# Side-chain replacements in a nanobody against a DUF2007 domain-containing protein

The target was a DUF2007 domain-containing protein from Cyanophyceae.

Target sequence: MTDADDVKRKIDVHEGLKNYVIRELQDNGIECEETDWYDRNGDILIVNIEDVPQARKIVQKLKQKFSK

Starting nanobody, numbered sequentially along the chain: QVQLVESGGGSVQAGGSLRLSCAASGKTSSINVVGWFRQAPGKEREGVAALEWSDGRPYYADSVKGRFTVSLDNAKNTVYLQMNSLKPEDTALYYCAADTDTDYYFYRASSYDYWGQGTQVTVSA

Here is the predicted structure of the unmutated complex.
Amino acid sequence: MTDADDVKRKIDVHEGLKNYVIRELQDNGIECEETDWYDRNGDILIVNIEDVPQARKIVQKLKQKFSK
Amino acid sequence: QVQLVESGGGSVQAGGSLRLSCAASGKTSSINVVGWFRQAPGKEREGVAALEWSDGRPYYADSVKGRFTVSLDNAKNTVYLQMNSLKPEDTALYYCAADTDTDYYFYRASSYDYWGQGTQVTVSA
């Protein structure tokens, strides 16, 4: 049985942005676990479910910064 | 409550292909994720691929990037692992496993409640 505060979720990150995303998550106090797994949307990082909204905003912000 | 039986293992030369099957029976409605794991002699068990039972969404370890494909046949309650471009380092005992919890650690063997007995894959140079 899993408590709500133990629940994890994946977020997808482009492999070229992975290290930038990890650094930004750390700077915002968001715990993340790096995996060596991927899906069709990119590389997989794991965060706590309560952090997903903020983590997705960080990923989107970095994607936009590096998109032209 | 869930039984898993692997099949399809065998011996092939490097560059060859094999397709493994994992037939699930019992309370299959309780399955959230099915994963494929492998263990070579003297090594720790490692994850290879996984899929979500509800929609067949696949996940892969980097070690098999571009070579393996996992898929689900809902009608047969069977998960397949298509292994292409096989290398000697793919030699291992391959297991399928089912997770019936919602902890979402699909990449960790410890998250899986039910395991098959394994099927041997041997890739010669």
């Amino acid at each position: 049985m899993t408590d709500a505060d133990d629940v994890k979720r994946k977020i997808d990150v482009h492999e070229g942005l992975k290290n930038y995303v990890i650094r930004e998550l750390q700077d915002n106090g968001i715990e993340c676990e790096e995996t060596d797994w991927y899906d069709r949307n990119g590389d997989i990082l794991i965060v706590n479910i309560e952090d997903v909204p903020q983590a997705r905003k960080i990923v989107q912000k970095l994607k936009q910064k590096f998109s032209k | 409550q869930v039984q898993l039986v692997e099949s399809g293992g065998g011996s092939v030369q490097a560059g060859g292909s094999l397709r493994l099957s994992c037939a699930a029976s019992g309370k299959t409605s309780s399955i959230n994720v099915v994963g494929w794991f492998r263990q070579a002699p003297g090594k720790e068990r490692e994850g290879v691929a996984a899929l979500e039972w509800s929609d067949g969404r696949p996940y892969y370890a980097d070690s098999v990037k571009g070579r393996f494909t996992v898929s689900l046949d809902n009608a047969k309650n069977t998960v397949y692992l298509q292994m292409n471009s096989l290398k000697p380092e793919d030699t291992a005992l391959y297991y399928c496993a089912a997770d019936t919890d919602t902890d979402y650690y699909f990449y960790r063997a410890s998250s899986y409640d039910y395991w098959g007995q394994g099927t041997q894959v041997t890739v010669s140079a």

All structures and binding outcomes described here were predicted by computation, and none is an experimental observation.

## The CDR2 and CDR3 loops

The first trial combined R57M in the binder's CDR2 with Y104L, Y105S and Y107F in CDR3, and came out behind the starting design in the prediction. Neither molecule could be placed reliably on the target, so no contact explained the difference. The starting design remained the incumbent, the best design so far.

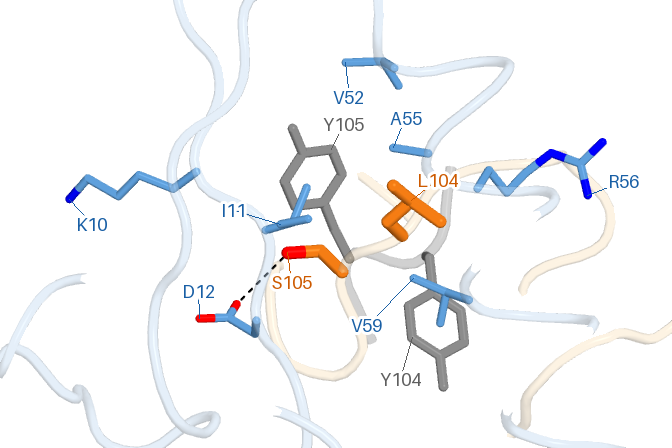
Y104L and Y105S near target Lys10, Ile11 and Asp12, with the old binder laid onto the new pose (old side chains gray, new ones orange, target residues blue). The close-ups each come from a single predicted structure, whose polar contacts are dashed; some don't hold up in repeat predictions, and the text doesn't count them.

With D99S and D103K, both in CDR3, the second trial came out ahead and became the incumbent. A credible complex now emerged, in which Lys103 lay against target Asp3 while Ser99 had no persistent partner. Removing two carboxylates and adding a lysine may have eased the approach to the target's acidic N-terminus, although neither replacement was tested alone.

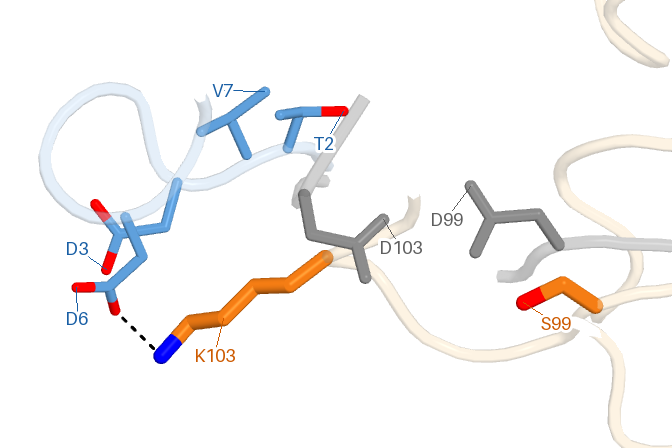
D103K and D99S, shown with target Thr2, Asp3, Asp6 and Val7.

R57Y, in CDR2, moved the design further ahead in the prediction and was retained. Arg57 had put a positive charge close to target Arg40. Tyr57 instead hydrogen-bonded to target Asp39 and Asn41 and rested against Asp39 and Arg40. A neutral ring with a hydroxyl plausibly suited this loop, where opposite charges sit side by side.

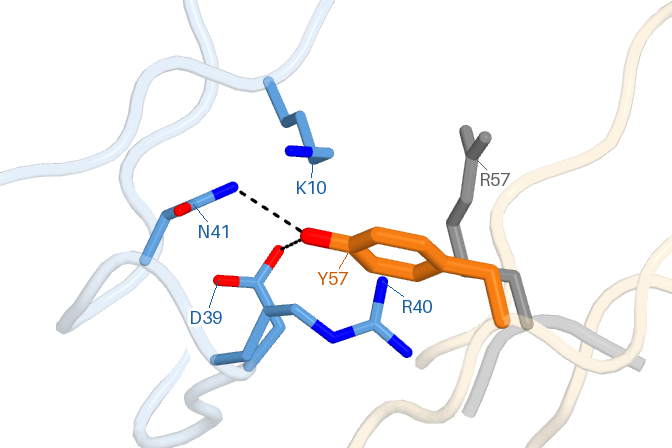
R57Y beside target Asp39, Arg40 and Asn41.

## The binder's aromatic residues and the target's Trp37 loop

Pairing Y57R with P58H left the fourth trial far behind, without a dependable binding mode. The reversion removed the tyrosine that had bonded to the target loop, whereas Pro58 had only grazed target Asp39 and Arg40. Since Arg57 had supported a defined complex in the second trial, the histidine probably added to the damage, perhaps by altering the shape of CDR2.

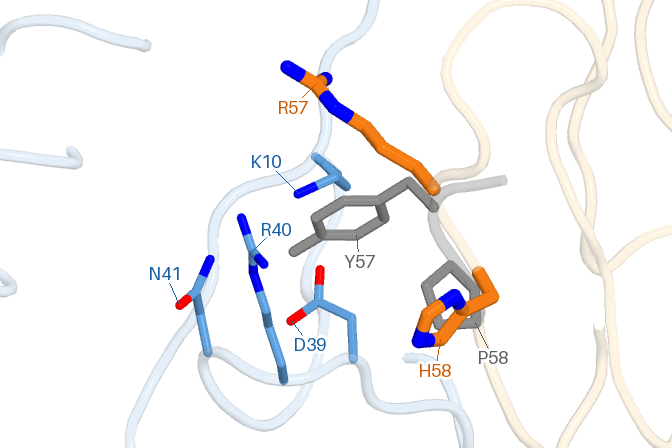
Y57R and P58H near target Asp39, Arg40 and Asn41.

The fifth trial, comprising Y57F, Y107S, R108K and S110A, also fell far behind, and its placement was uncertain. Phenylalanine lacks the hydroxyl of Tyr57. Serine is much smaller than Tyr107, which had hydrogen-bonded to target Glu33 and covered Glu33, Thr35, Trp37 and Ile46. Arg108 had formed a salt bridge with target Glu33, while Ser110 had no regular partner. The loss could not be assigned to any one replacement.

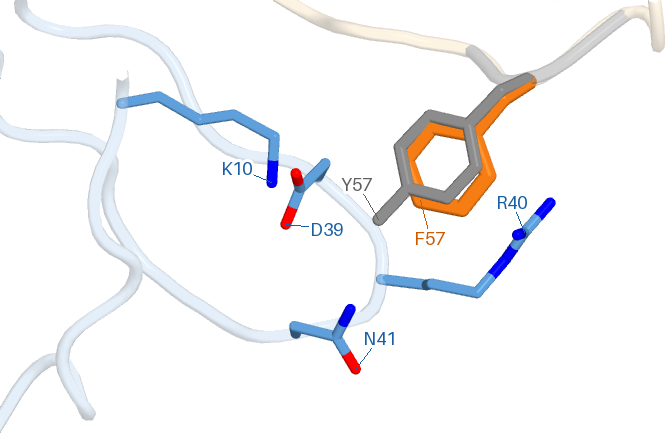
Y57F near target Asp39, Arg40 and Asn41, with the variant laid onto the earlier design's pose.

Y57E alone came out behind the incumbent. Glu57 formed a salt bridge with target Arg40, but it sat near the like charge of Asp39 and gave up the tyrosine's hydrogen bonds and packing. Taken with the arginine result, this suggested that a charge of either sign met an unfavorable neighbor here.

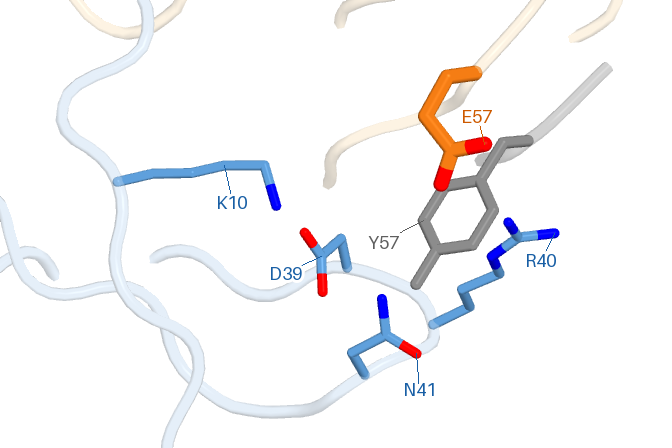
Y57E beside target Asp39, Arg40 and Asn41.

The prediction put Y57I with Y59K far behind, and no trustworthy complex remained. Besides the bonds of Tyr57, this seventh trial sacrificed the ring of Tyr59, which had lain against target Lys10, Trp37, Asp39 and Ile44. Lysine would offer less flat surface and might repel target Lys10, though the two replacements were not separated.

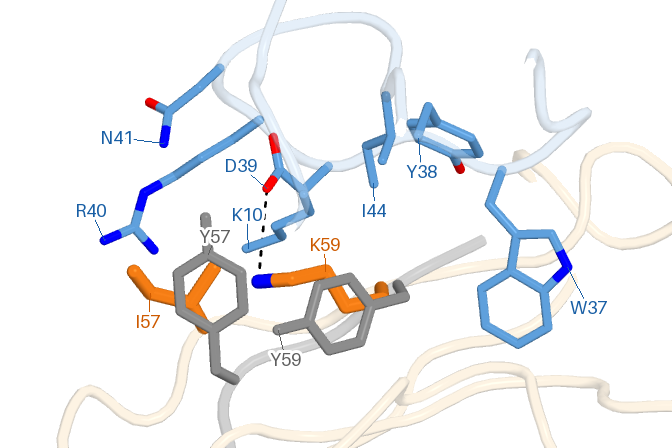
Y59K and Y57I, with target Lys10, Trp37, Asp39, Arg40 and Ile44.

In the eighth trial Y57E was joined by Y105F in CDR3, and the pair finished behind. Glu57 again traded the tyrosine's contacts for a salt bridge to target Arg40. Phe105 still touched target Lys8 but lacked the hydrogen bond from Tyr105 to the backbone of target Asp6. The setback resembled that of Y57E alone, so there was no clear evidence that this bond mattered.

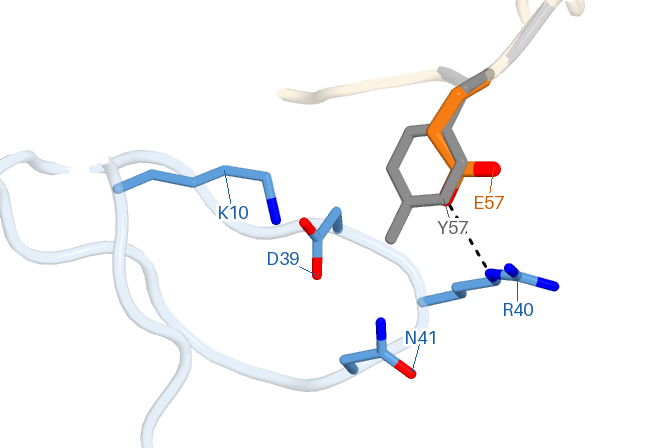
Y57E near target Lys10, Asp39, Arg40 and Asn41.

P58N, Y59N, K103Y and F106Y together came out far behind, leaving the binder's position unresolved. Pro58 had been marginal to the interface, and Lys103 no longer held a consistent contact in the incumbent. Tyr59 and Phe106, however, had both leaned on target Trp37 and Ile44. Shrinking one ring and adding a hydroxyl to the other may have disturbed this shared hydrophobic patch.

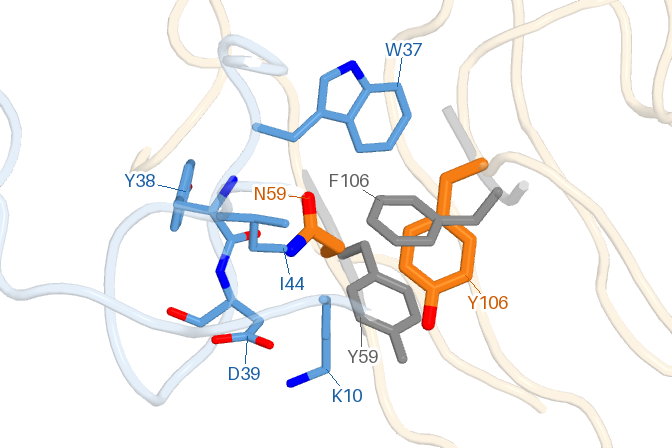
Y59N and F106Y near target Trp37 and Ile44, with the variant laid onto the earlier design's pose.

The tenth trial, A50L, Y59N, F106M and Y107A, likewise landed far behind with no reliable arrangement. All four original side chains had touched target Trp37. Three rings were removed at once and the small Ala50 in CDR2 was enlarged, which probably dismantled the fit around the tryptophan without revealing which part mattered most.

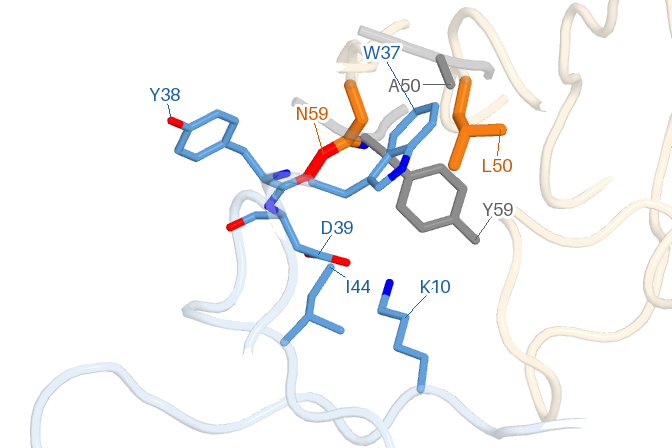
Y59N and A50L, with target Lys10, Trp37, Asp39 and Ile44.

K103Y with F106L trailed far behind as well, and the model could not settle on a complex. Leucine is hydrophobic but may not have reproduced the flat contact of Phe106 with target Trp37 and Ile44. Loss of Lys103 could also have counted, since its charge might complement the acidic target without a fixed partner.

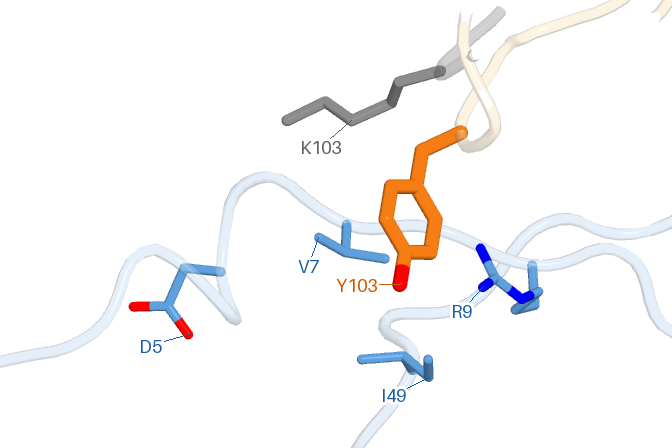
K103Y near target Asp5, Val7, Arg9 and Ile49.

## CDR3 and the target's N-terminal region

R108S came out level with the incumbent in the twelfth trial and was not carried forward. Arg108 had paired with target Glu33 but also lay near the positive Lys8, whereas Ser108 engaged neither. The attraction and repulsion may have roughly cancelled, or both may have been minor.

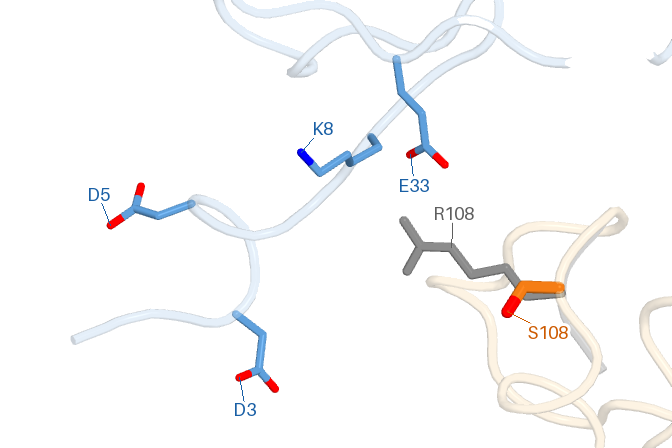
R108S, shown with target Lys8 and Glu33.

T102S and Y104I, in the thirteenth trial, came out far ahead in the prediction and gave a new incumbent. Neither Thr102 nor Tyr104 had held a lasting contact. Ser102 now hydrogen-bonded to target Asp5, and Ile104 nestled among target Ala4, Asp5, Lys8, Arg9 and Ile46. The backbones of binder Lys103 and Ile104 also bonded to Asp5, and binder Tyr105 met target Ala4. The two smaller side chains apparently let the loop settle around the aspartate, a gain attributable only to the pair.

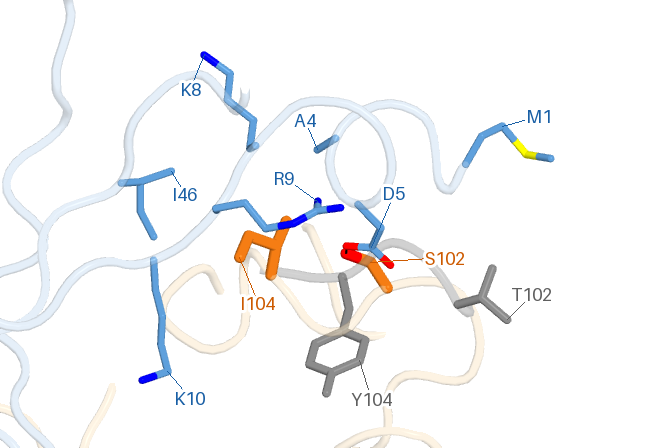
Y104I and T102S near target Ala4, Asp5, Lys8, Arg9 and Ile46, with the old binder laid onto the new pose.

Against this incumbent, A50Y, P58A, S102D and Y107T fell far behind and yielded no convincing placement. A tyrosine at position 50 might crowd target Trp37, and Asp102 would present a negative charge to target Asp5, the former partner of Ser102. Threonine could hardly span the surface that Tyr107 had covered, and the peripheral Pro58 was also lost. Any of these might have contributed.

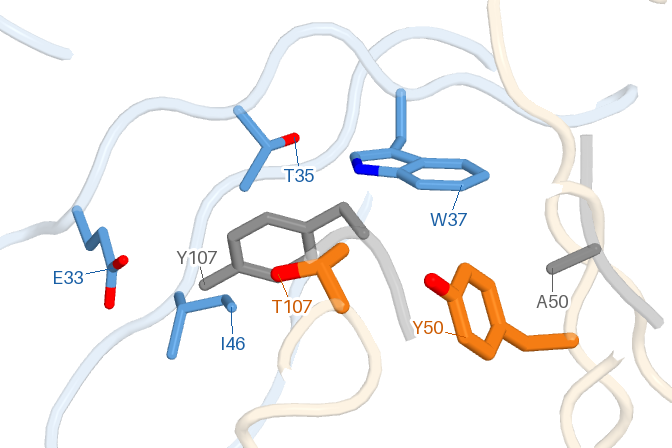
Y107T and A50Y, with target Glu33, Thr35, Trp37 and Ile46.

S111A made no appreciable difference to the prediction, and the incumbent stood. Neither serine nor alanine at this CDR3 position engaged the target consistently, so the hydroxyl appeared dispensable.

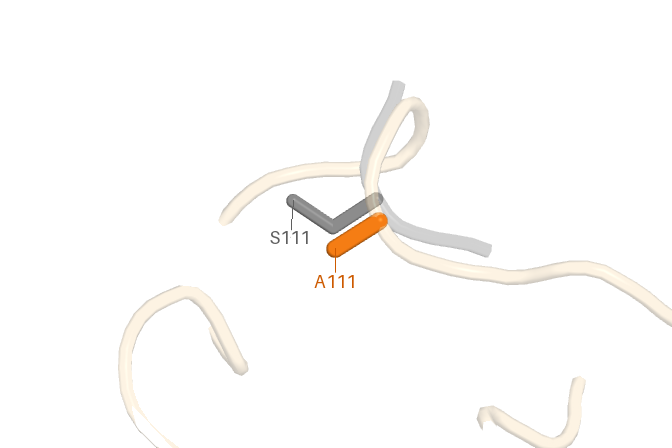
S111A, with no target residue close enough to be drawn.

The sixteenth trial brought together E52D in CDR2 with Y105L, R108N and S111A in CDR3. It came out ahead, and all four replacements were kept. Leu105 preserved the tyrosine's contact with target Ala4, Asn108 gave up the salt bridge to target Glu33, and positions 52 and 111 had no stable partner before or after. These contacts did not explain the gain, although they again suggested that the salt bridge was unnecessary.

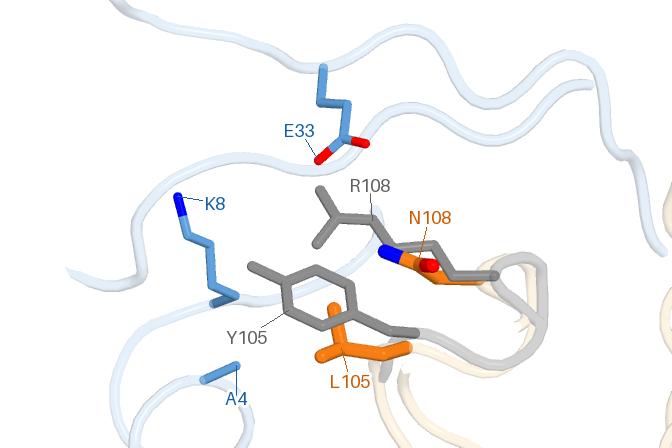
Y105L and R108N near target Ala4, Lys8 and Glu33.

On its own, D101K in CDR3 put the design far behind. Asp101 had only brushed target Met1, Thr2 and Asp5, and Lys101 found no regular partner. The effects spread along the binder loop: Ser102 and the Lys103 backbone lost their hydrogen bonds to target Asp5, and Ile104 lost contact with target Ala4. Asp101 may therefore have helped to hold the loop in shape, and a positive charge was evidently no general solution to this acidic region.

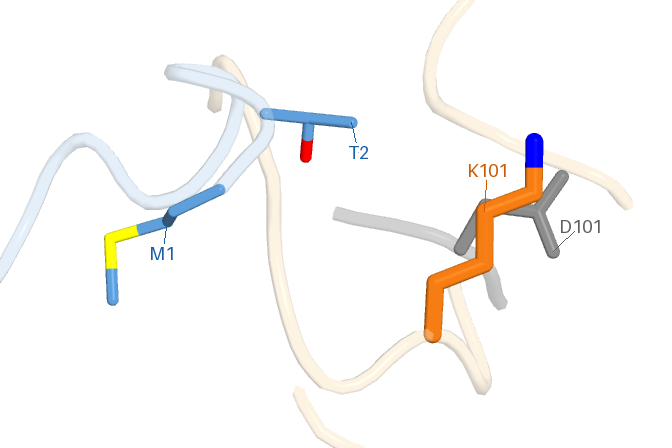
D101K near target Met1 and Thr2.

## The combined CDR2 and CDR3 surface

A50P, Y57E, Y59T and F106M came out far behind in the eighteenth trial, with the binding mode left in doubt. Ala50, Tyr59 and Phe106 had all adjoined target Trp37, while Tyr57 had bonded to target Asp39 and Asn41. The stronger predicted CDR3 contacts with the N-terminus apparently could not compensate for such extensive changes here.

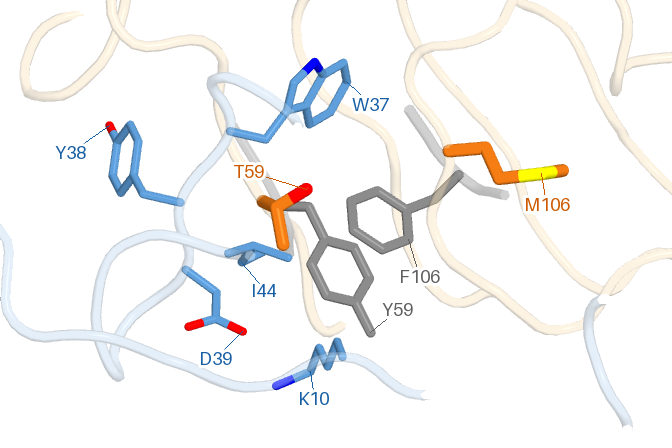
Y59T and F106M near target Lys10, Trp37 and Ile44, with the variant laid onto the earlier design's pose.

The nineteenth trial combined P58F, K103R, I104V and L105W and finished far behind, although a complex was still defined. Phe58 only skimmed target Tyr38 and Asp39. Arg103 lay against the like-charged target Arg9, without the former backbone bond to Asp5. Val104 kept none of the isoleucine's contacts, and Trp105 reached target Lys8 and Ile46 instead of Ala4.

Elsewhere, binder Tyr57 and Tyr59 gained interactions with target Lys10, but Ala50 parted from target Trp37, and the hydrogen bonds from Tyr57 to target Asp39 and from Ser102 to target Asp5 disappeared. The binder seemed to have shifted, weakening both regions of the modelled interface.

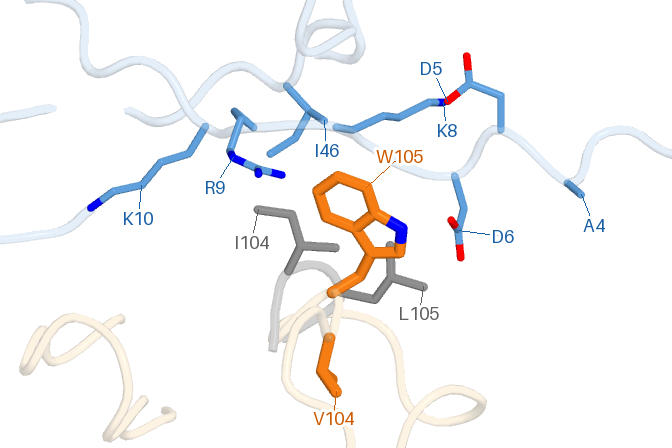
I104V and L105W, with target Ala4, Asp5, Lys8, Arg9 and Ile46.

## The whole interface

The best design was that of the sixteenth trial, far ahead of the start in the prediction and with a confidently modelled interface. It carried E52D, R57Y, D99S, T102S, D103K, Y104I, Y105L, R108N and S111A.

Final sequence: QVQLVESGGGSVQAGGSLRLSCAASGKTSSINVVGWFRQAPGKEREGVAALDWSDGYPYYADSVKGRFTVSLDNAKNTVYLQMNSLKPEDTALYYCAASTDSKILFYNASAYDYWGQGTQVTVSA

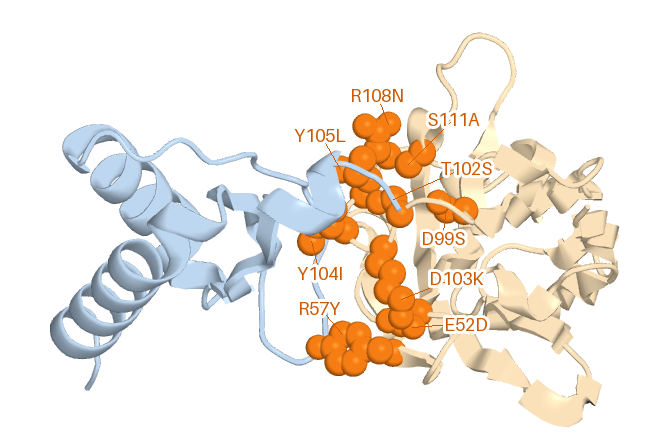
The final complex, with the target pale blue, the binder pale orange and side chains that differ from the start as orange spheres.

Around target Trp37, the predictions favored a small binder residue, Ala50, together with the rings of Tyr59, Phe106 and Tyr107, which also covered target Ile44 and Ile46. These positions were only ever changed alongside others, so the evidence applied to the group. Beside target Asp39, Arg40 and Asn41, the neutral, hydrogen-bonding Tyr57 was preferred to arginine or glutamate.

The binder's framework extended this surface, though no trial varied it. Tyr60, Lys65 and Gly66 met target Tyr38, and Ala61 met target Trp37. Asp62 and Lys65 formed salt bridges with target Lys18 and Glu15, respectively.

At the target's N-terminal region, the predictions favored a CDR3 that hydrogen-bonded to Asp5 through Ser102 and the backbone of residues 103 and 104. This arrangement went with a branched hydrophobic Ile104 reaching from target Ala4 to Ile46, and with Asp101 left in place. Positions 108 and 111 were more tolerant. The predictions disfavored stripping the rings around target Trp37, placing a charge at binder position 57, and reversing the charge at binder position 101.